# Substitutions in a nanobody designed against acetolactate synthase

The target was acetolactate synthase from a Planctomycetota bacterium, possibly a single domain of it.

Target sequence: MTMMHTITVVLDAQAATIQRLLGVVRRRGFELMRLDVSRTCSDGLFQARLRVRGSRRAETLIRQIANIVEVQQVALIQAASIRAA

Starting nanobody, numbered sequentially rather than by an antibody scheme: EVQLQASGGGLVQAGGSLRLSCAASGSTSNIKAMAWYRQSPGKERELVAKSLNGGTYYADSVKGRFTISNDAAKNTVDLQMNSLKPEDTAVYYCNAVLRGSLDTGIALYAVWGQGTQVTVSS

All structures and outcomes here were predicted by computer, and none was measured.

## Round 1: L108V

Shortening binder Leu108, in CDR3, to valine improved the modelled interface. Leucine had rested against target Ala66, Gln73 and Val74. Valine gave up the packing on Val74 but kept the backbone hydrogen bond to it. Nearby, binder Ala110 gained a backbone bond to target Gln72, while binder Leu102 left target Glu59. Valine favors extended chains, which may have helped CDR3 pair with the target strand. L108V was carried forward.

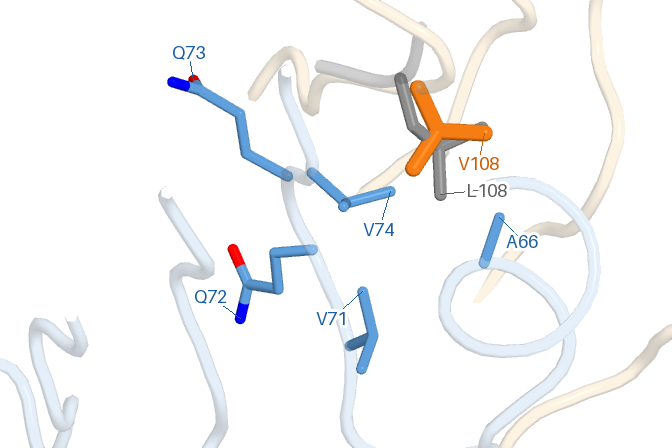
L108V beside target Ala66, Gln73 and Val74, with the old side chain gray, the new one orange and target residues blue. These views use one predicted model apiece and draw its polar contacts as dashes; only those that persist from model to model count as bonds in the text.

## Round 2: A110H

With histidine replacing Ala110 in the binder's CDR3, predicted binding was greatly reduced. Alanine had both packed against target Gln72 and bonded to its backbone. The variant could not be placed reliably on the target, so the cause was uncertain, though an imidazole ring may have been too bulky so close to the strand.

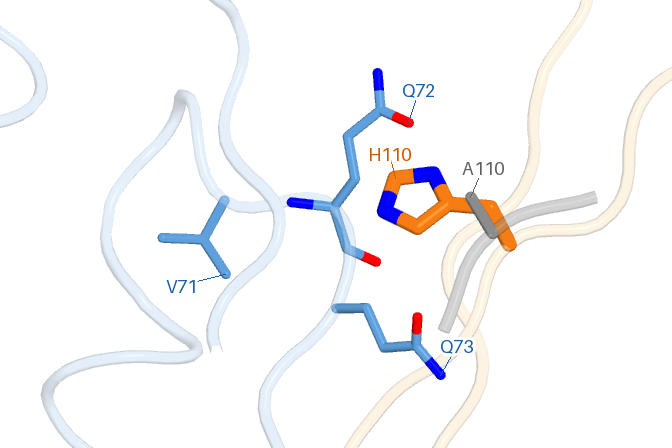
A110H with target Val71, Gln72 and Gln73.

## Round 3: A110P

Proline at the same binder position ranked far higher than the incumbent. The backbone bond to target Gln72 disappeared, but the ring lay against both Gln72 and Gln73. Binder Leu52 also settled on target Val69, while binder Asn95 hydrogen-bonded to target Gln72 and binder Val97 packed against it. Proline restricts backbone rotation and plausibly held CDR3 in a shape suited to this surface. The variant became the incumbent.

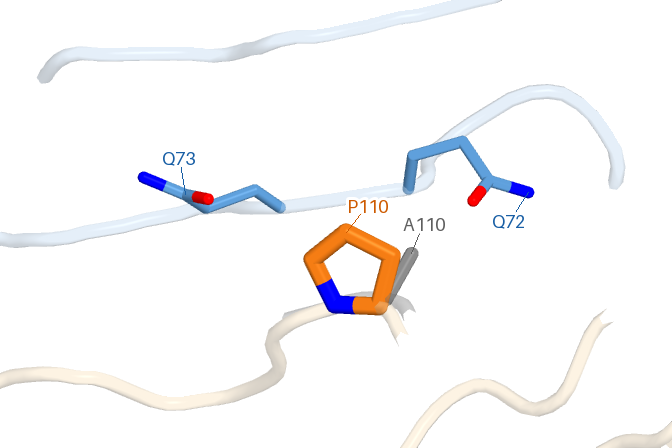
A110P with target Gln72 and Gln73.

## Round 4: N95Y

The modelled interface deteriorated sharply when binder Asn95, at the base of CDR3, became tyrosine. A hydrogen bond to target Gln72 gave way to packing alone, and binder Pro110 lost contact with target Gln73. The aromatic ring may have been harder to accommodate beside Gln72 than a slim amide.

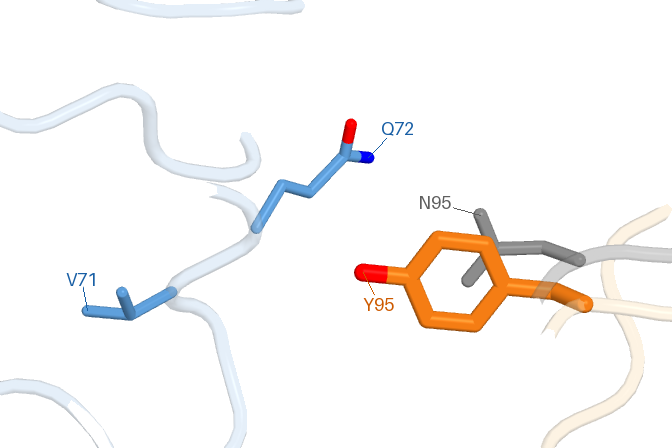
N95Y with target Val71 and Gln72.

## Round 5: V97Q and P110D

Together, these CDR3 substitutions had a strongly negative predicted effect. In the incumbent, binder Val97 and Pro110 both leaned on target Gln72, with the proline also covering Gln73. The variant yielded no dependable complex. It replaced compact nonpolar groups with polar ones that are costly to bury, and it removed the proline's restraint, but neither substitution could be blamed individually.

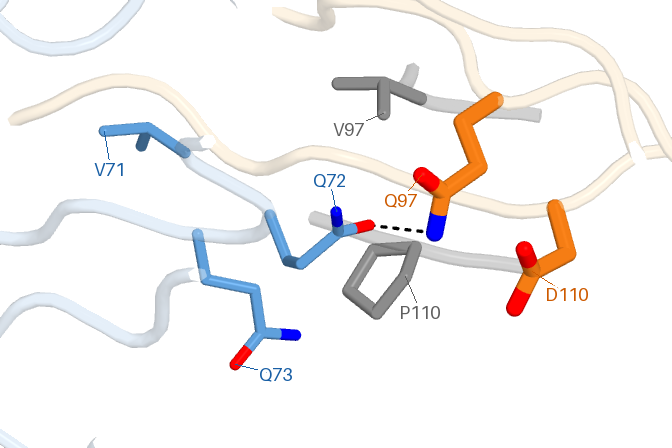
V97Q and P110D with target Val71, Gln72 and Gln73.

## Round 6: K50W and G105F

Introducing tryptophan in CDR2 and phenylalanine in CDR3 left the design ranked far below the incumbent. Binder Lys50 had packed on target Val69 and hydrogen-bonded to its backbone, while binder Gly105 had paired with the backbone of target Leu76. No trustworthy binding arrangement emerged. Loss of the lysine's long, flexible donor, crowding at the former glycine, or both could have been responsible.

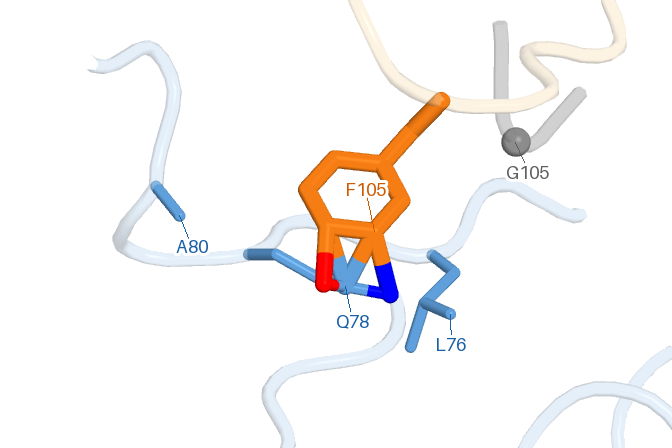
G105F with target Leu76, Gln78 and Ala80.

## Round 7: N53S and N95Y

Predicted binding was much reduced by pairing serine at CDR2 position 53 with tyrosine at position 95. Binder Asn53 had only grazed target Asn67, and serine made no lasting contact. Binder Tyr95 this time both packed on and hydrogen-bonded to target Gln72, while binder Lys32 slipped off target Ala66. Tyrosine had already fared badly alone, making it the likelier cause and suggesting that a bond to Gln72 could not offset its bulk.

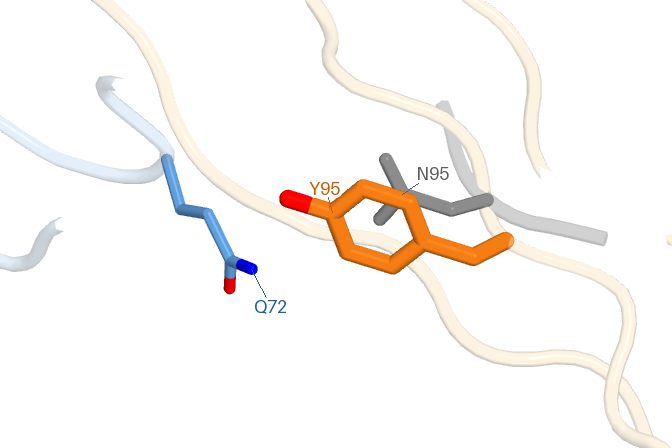
N95Y with target Gln72.

## Round 8: G105P

Exchanging Gly105 in the binder's CDR3 for proline had a negative predicted effect. The backbone hydrogen bond to target Leu76 survived, but binder Pro110 no longer touched target Gln73. Glycine can adopt backbone angles closed to proline, so the substitution may have strained the loop and shifted residues further along it.

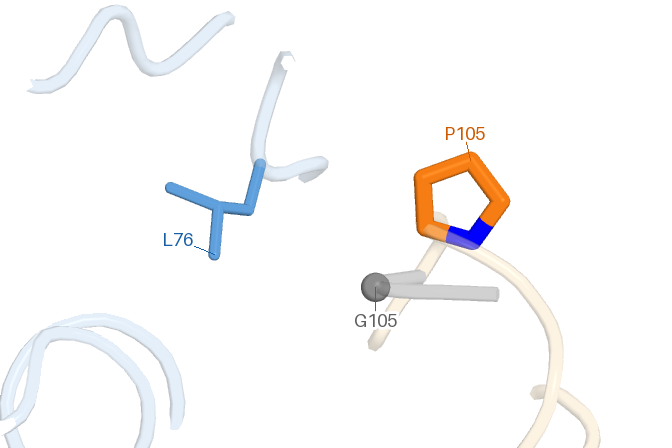
G105P with target Leu76.

## Round 9: I106L and Y109K

This pair of CDR3 substitutions ranked lower than the incumbent. Binder Ile106 had brushed target Val74 and Ala75, and leucine added only a faint contact with target Gln73. At binder position 109, lysine skimmed target Gln72 and Gln73 much as tyrosine had. Such small differences did not explain the decline.

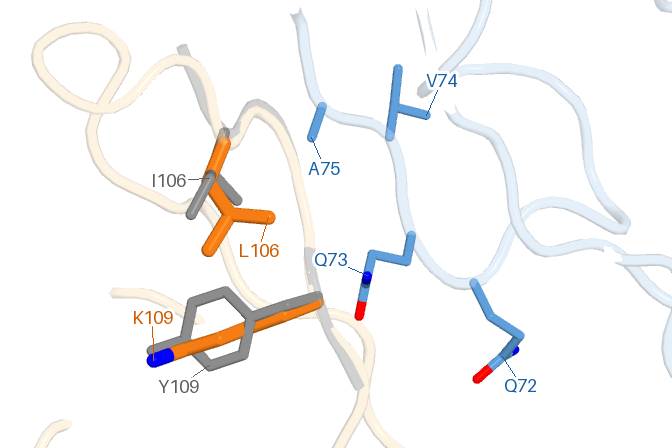
I106L and Y109K with target Gln72, Gln73, Val74 and Ala75.

## Round 10: Y109L

Replacing binder Tyr109 alone, with leucine, caused the modelled interface to deteriorate. Contact with target Gln72 and Gln73 stayed marginal, but in CDR2, binder Leu52 lost its packing on target Val69. Both variants lacking Tyr109 had now ranked lower, so its ring may have supported the binder's own shape despite touching the target so lightly.

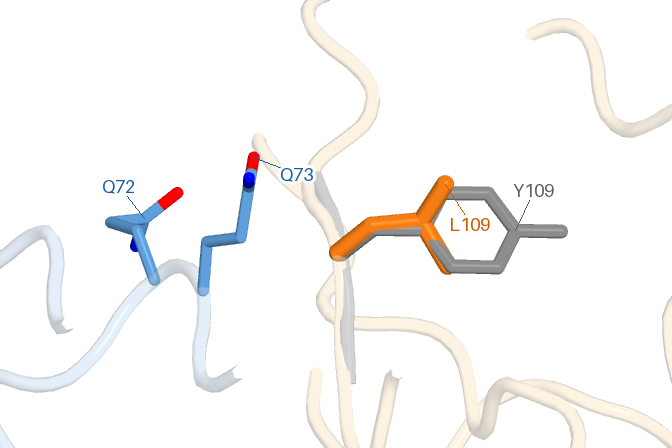
Y109L with target Gln72 and Gln73.

## Round 11: Y57I

Predicted binding was essentially unchanged when Tyr57 in the binder's CDR2 became isoleucine. Either side chain packed on Val69, in a target loop. Binder Arg45 gained a backbone bond to target Ser42, while binder Lys32 and Lys50 lost their packing on target Ala66 and Val69, respectively. These shifts may have offset one another, and the incumbent stayed.

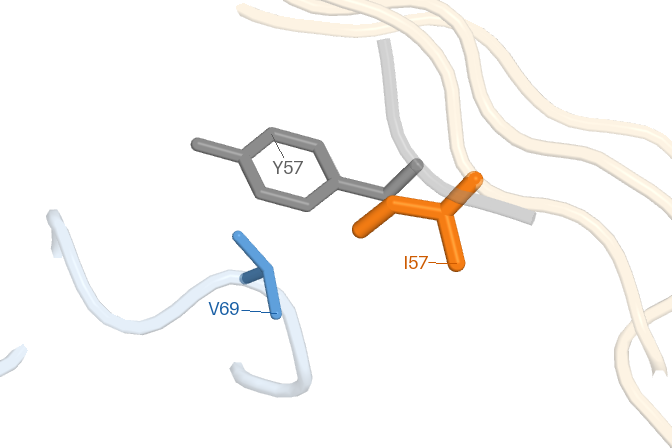
Y57I with target Val69.

## Round 12: Y57F

Phenylalanine at binder position 57 ranked about level with the incumbent. Removing the tyrosine hydroxyl left the ring's contact with target Val69 intact. Together with the isoleucine result, this suggested that Val69 needed a nonpolar neighbor but was undemanding about its shape. Tyrosine was retained.

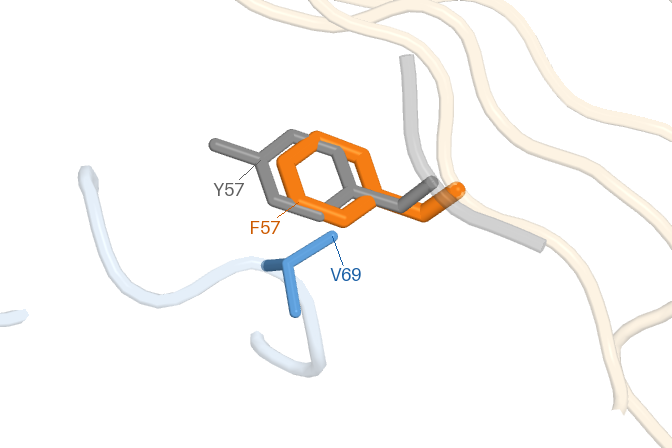
Y57F with target Val69.

## Round 13: N53P

The predicted effect of proline in place of binder Asn53 was neutral. Asparagine's glancing contact with target Asn67 vanished, and proline formed no persistent replacement. In this incumbent, that part of CDR2 apparently contributed little to the interface. The substitution was not adopted.

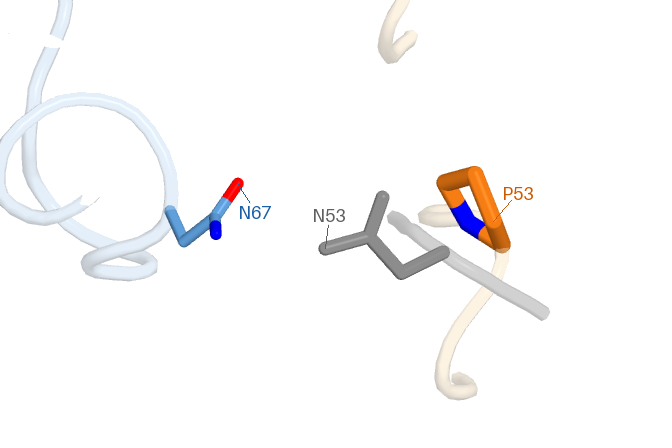
N53P with target Asn67.

## Round 14: A107V and P110E

The modelled interface deteriorated severely with these two CDR3 substitutions. Binder Ala107 had nestled against target Ile62 while bonding to the backbone of target Val74, and binder Pro110 had covered target Gln72 and Gln73. The variant's position on the target was unresolved. Valine might have crowded Ile62, but the glutamate was also suspect, since the earlier variant with an acid at position 110 had fared similarly.

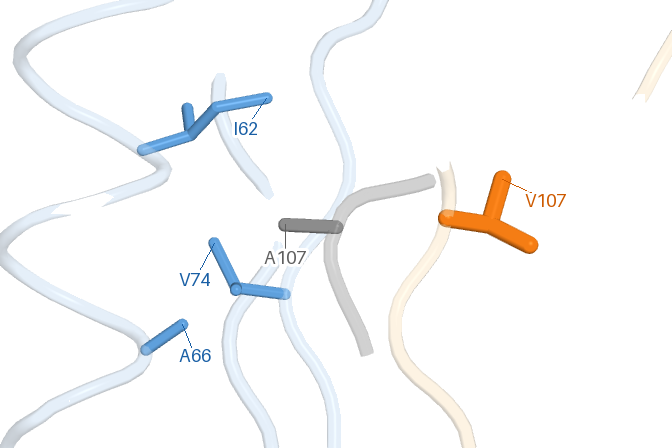
A107V, laid onto the earlier design's pose, with target Ile62, Ala66 and Val74.

## Round 15: N95Q and V108Y

Predicted binding was improved by this pair of CDR3 substitutions. Binder Gln95 preserved the amide hydrogen bond to target Gln72. At binder position 108, valine had packed on target Ala66 and Gln73. Tyrosine instead reached across Ile62, Arg63 and Ala66 of the target helix and Val74 of the strand, keeping the backbone bond to Val74.

Elsewhere, binder Lys50 and Thr104 gained hydrogen bonds to the backbones of target Val71 and Leu76, respectively, and binder Leu52 packed on target Asn67. Binder Gln39 and Gly105 lost their bonds to target Ser42 and Leu76, and binder Val97 left target Gln72. A broad ring bridging helix and strand was a plausible source of the gain, but neither substitution was tested alone. Both entered the incumbent.

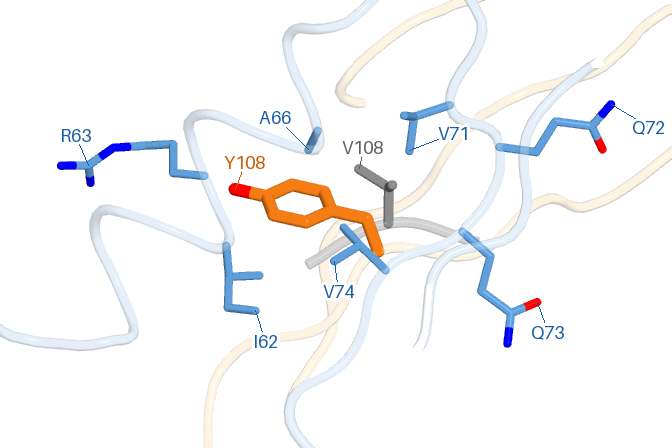
V108Y with target Ile62, Arg63, Ala66 and Val74.

## Round 16: L52Y and Y108W

Enlarging these CDR2 and CDR3 side chains had a large negative predicted effect. Binder Leu52 had fitted against target Asn67 and Val69, and binder Tyr108 between the target helix and Val74. No credible complex was obtained. Either larger ring could have overfilled its site, and the pairing left open which was at fault.

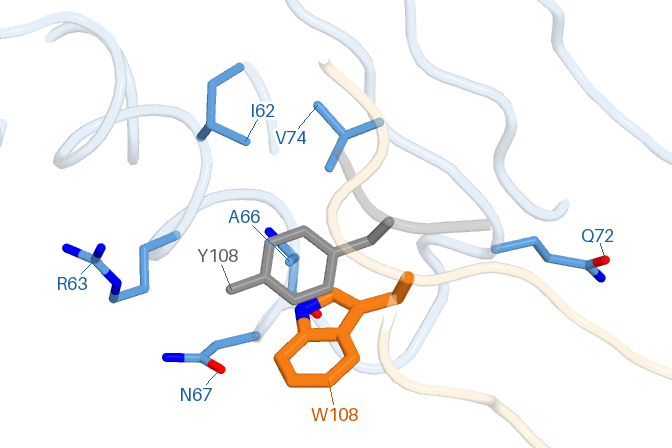
Y108W with target Ile62, Arg63, Ala66 and Val74.

## Round 17: P110L

Leucine at binder position 110 ranked far lower than the incumbent. Proline had been packing on target Gln73, whereas the variant had no well-defined placement. Because leucine is also nonpolar, hydrophobicity alone seemed insufficient. Proline's compactness and backbone restraint better fitted the whole series, in which alanine was tolerated and every variant with a longer side chain ranked far lower.

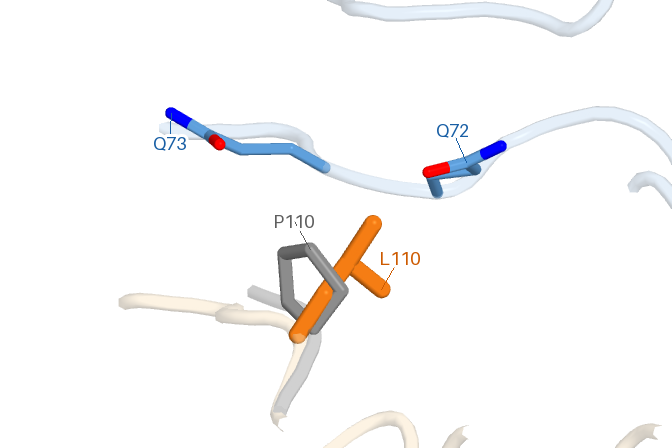
P110L, laid onto the earlier design's pose, with target Gln72 and Gln73.

## Round 18: N53T

Changing binder Asn53 to threonine reduced predicted binding. In the current incumbent, this CDR2 asparagine hydrogen-bonded to target Asn67, a partner that threonine did not hold. Binder Thr104 also lost its bond to target Leu76 and its packing on target Ile77. Position 53 had tolerated proline when its contact was faint, so it may have mattered only once the hydrogen bond had formed. The incumbent was kept.

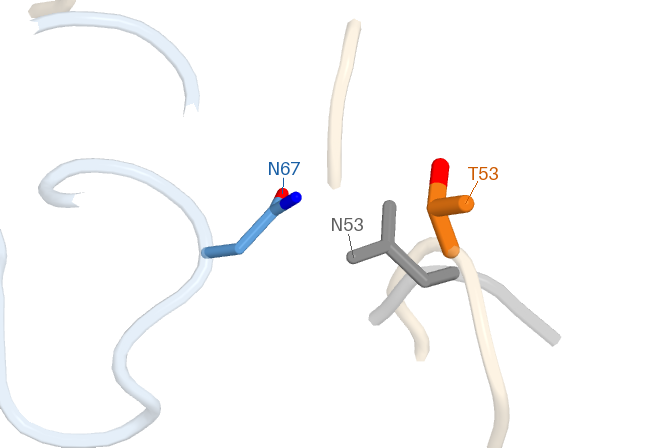
N53T with target Asn67.

## The final design

The best design was the incumbent from round 15, which differed from the start by N95Q, L108Y and A110P. It ranked far higher than the starting nanobody, and its interface was predicted with confidence.

Final sequence: EVQLQASGGGLVQAGGSLRLSCAASGSTSNIKAMAWYRQSPGKERELVAKSLNGGTYYADSVKGRFTISNDAAKNTVDLQMNSLKPEDTAVYYCQAVLRGSLDTGIAYYPVWGQGTQVTVSS

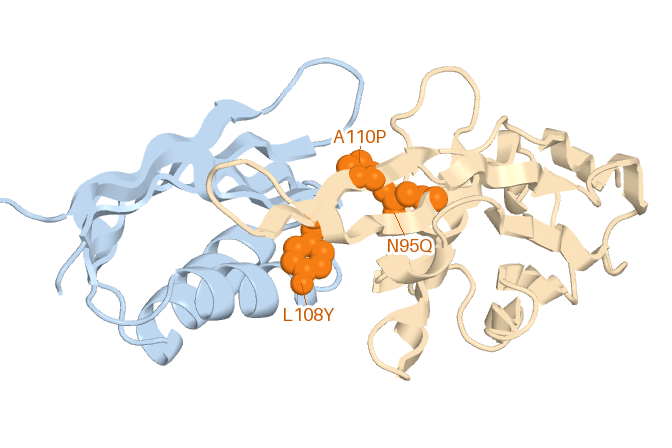
The whole final complex, with the target pale blue, the binder pale orange and the side chains that differ from the start as orange spheres.

## What the target wants from a binder

The predictions favored a CDR3 lying along the target strand from Gln72 to Ile77, with backbone hydrogen bonds to Val74 and Leu76. Proline at binder position 110, against target Gln73, had the clearest support. The best design paired tyrosine at 108, spanning target Ile62, Arg63, Ala66 and Val74, with an amide at 95 bonded to target Gln72. Glycine at 105 and tyrosine at 109 were preferred to the alternatives tried.

In CDR2, the favored arrangement had Lys50 bonding to the backbone of target Val69 and Val71, Leu52 packing on target Asn67 and Val69, and Asn53 bonding to target Asn67. Binder position 57 accepted tyrosine, phenylalanine or isoleucine against target Val69. In the framework, binder Tyr37 bonded to target Asp12 and Gln72, and binder Glu44 formed a salt bridge with target Arg39, though neither binder residue was varied.

The models argued against long side chains at binder position 110, tyrosine at 95, proline at 105 and, once the bond to target Asn67 had formed, threonine at 53. Larger aromatics at 50, 52 and 105, tryptophan at 108, glutamine at 97 and valine at 107 also warranted caution, though each was disfavored only as part of a pair.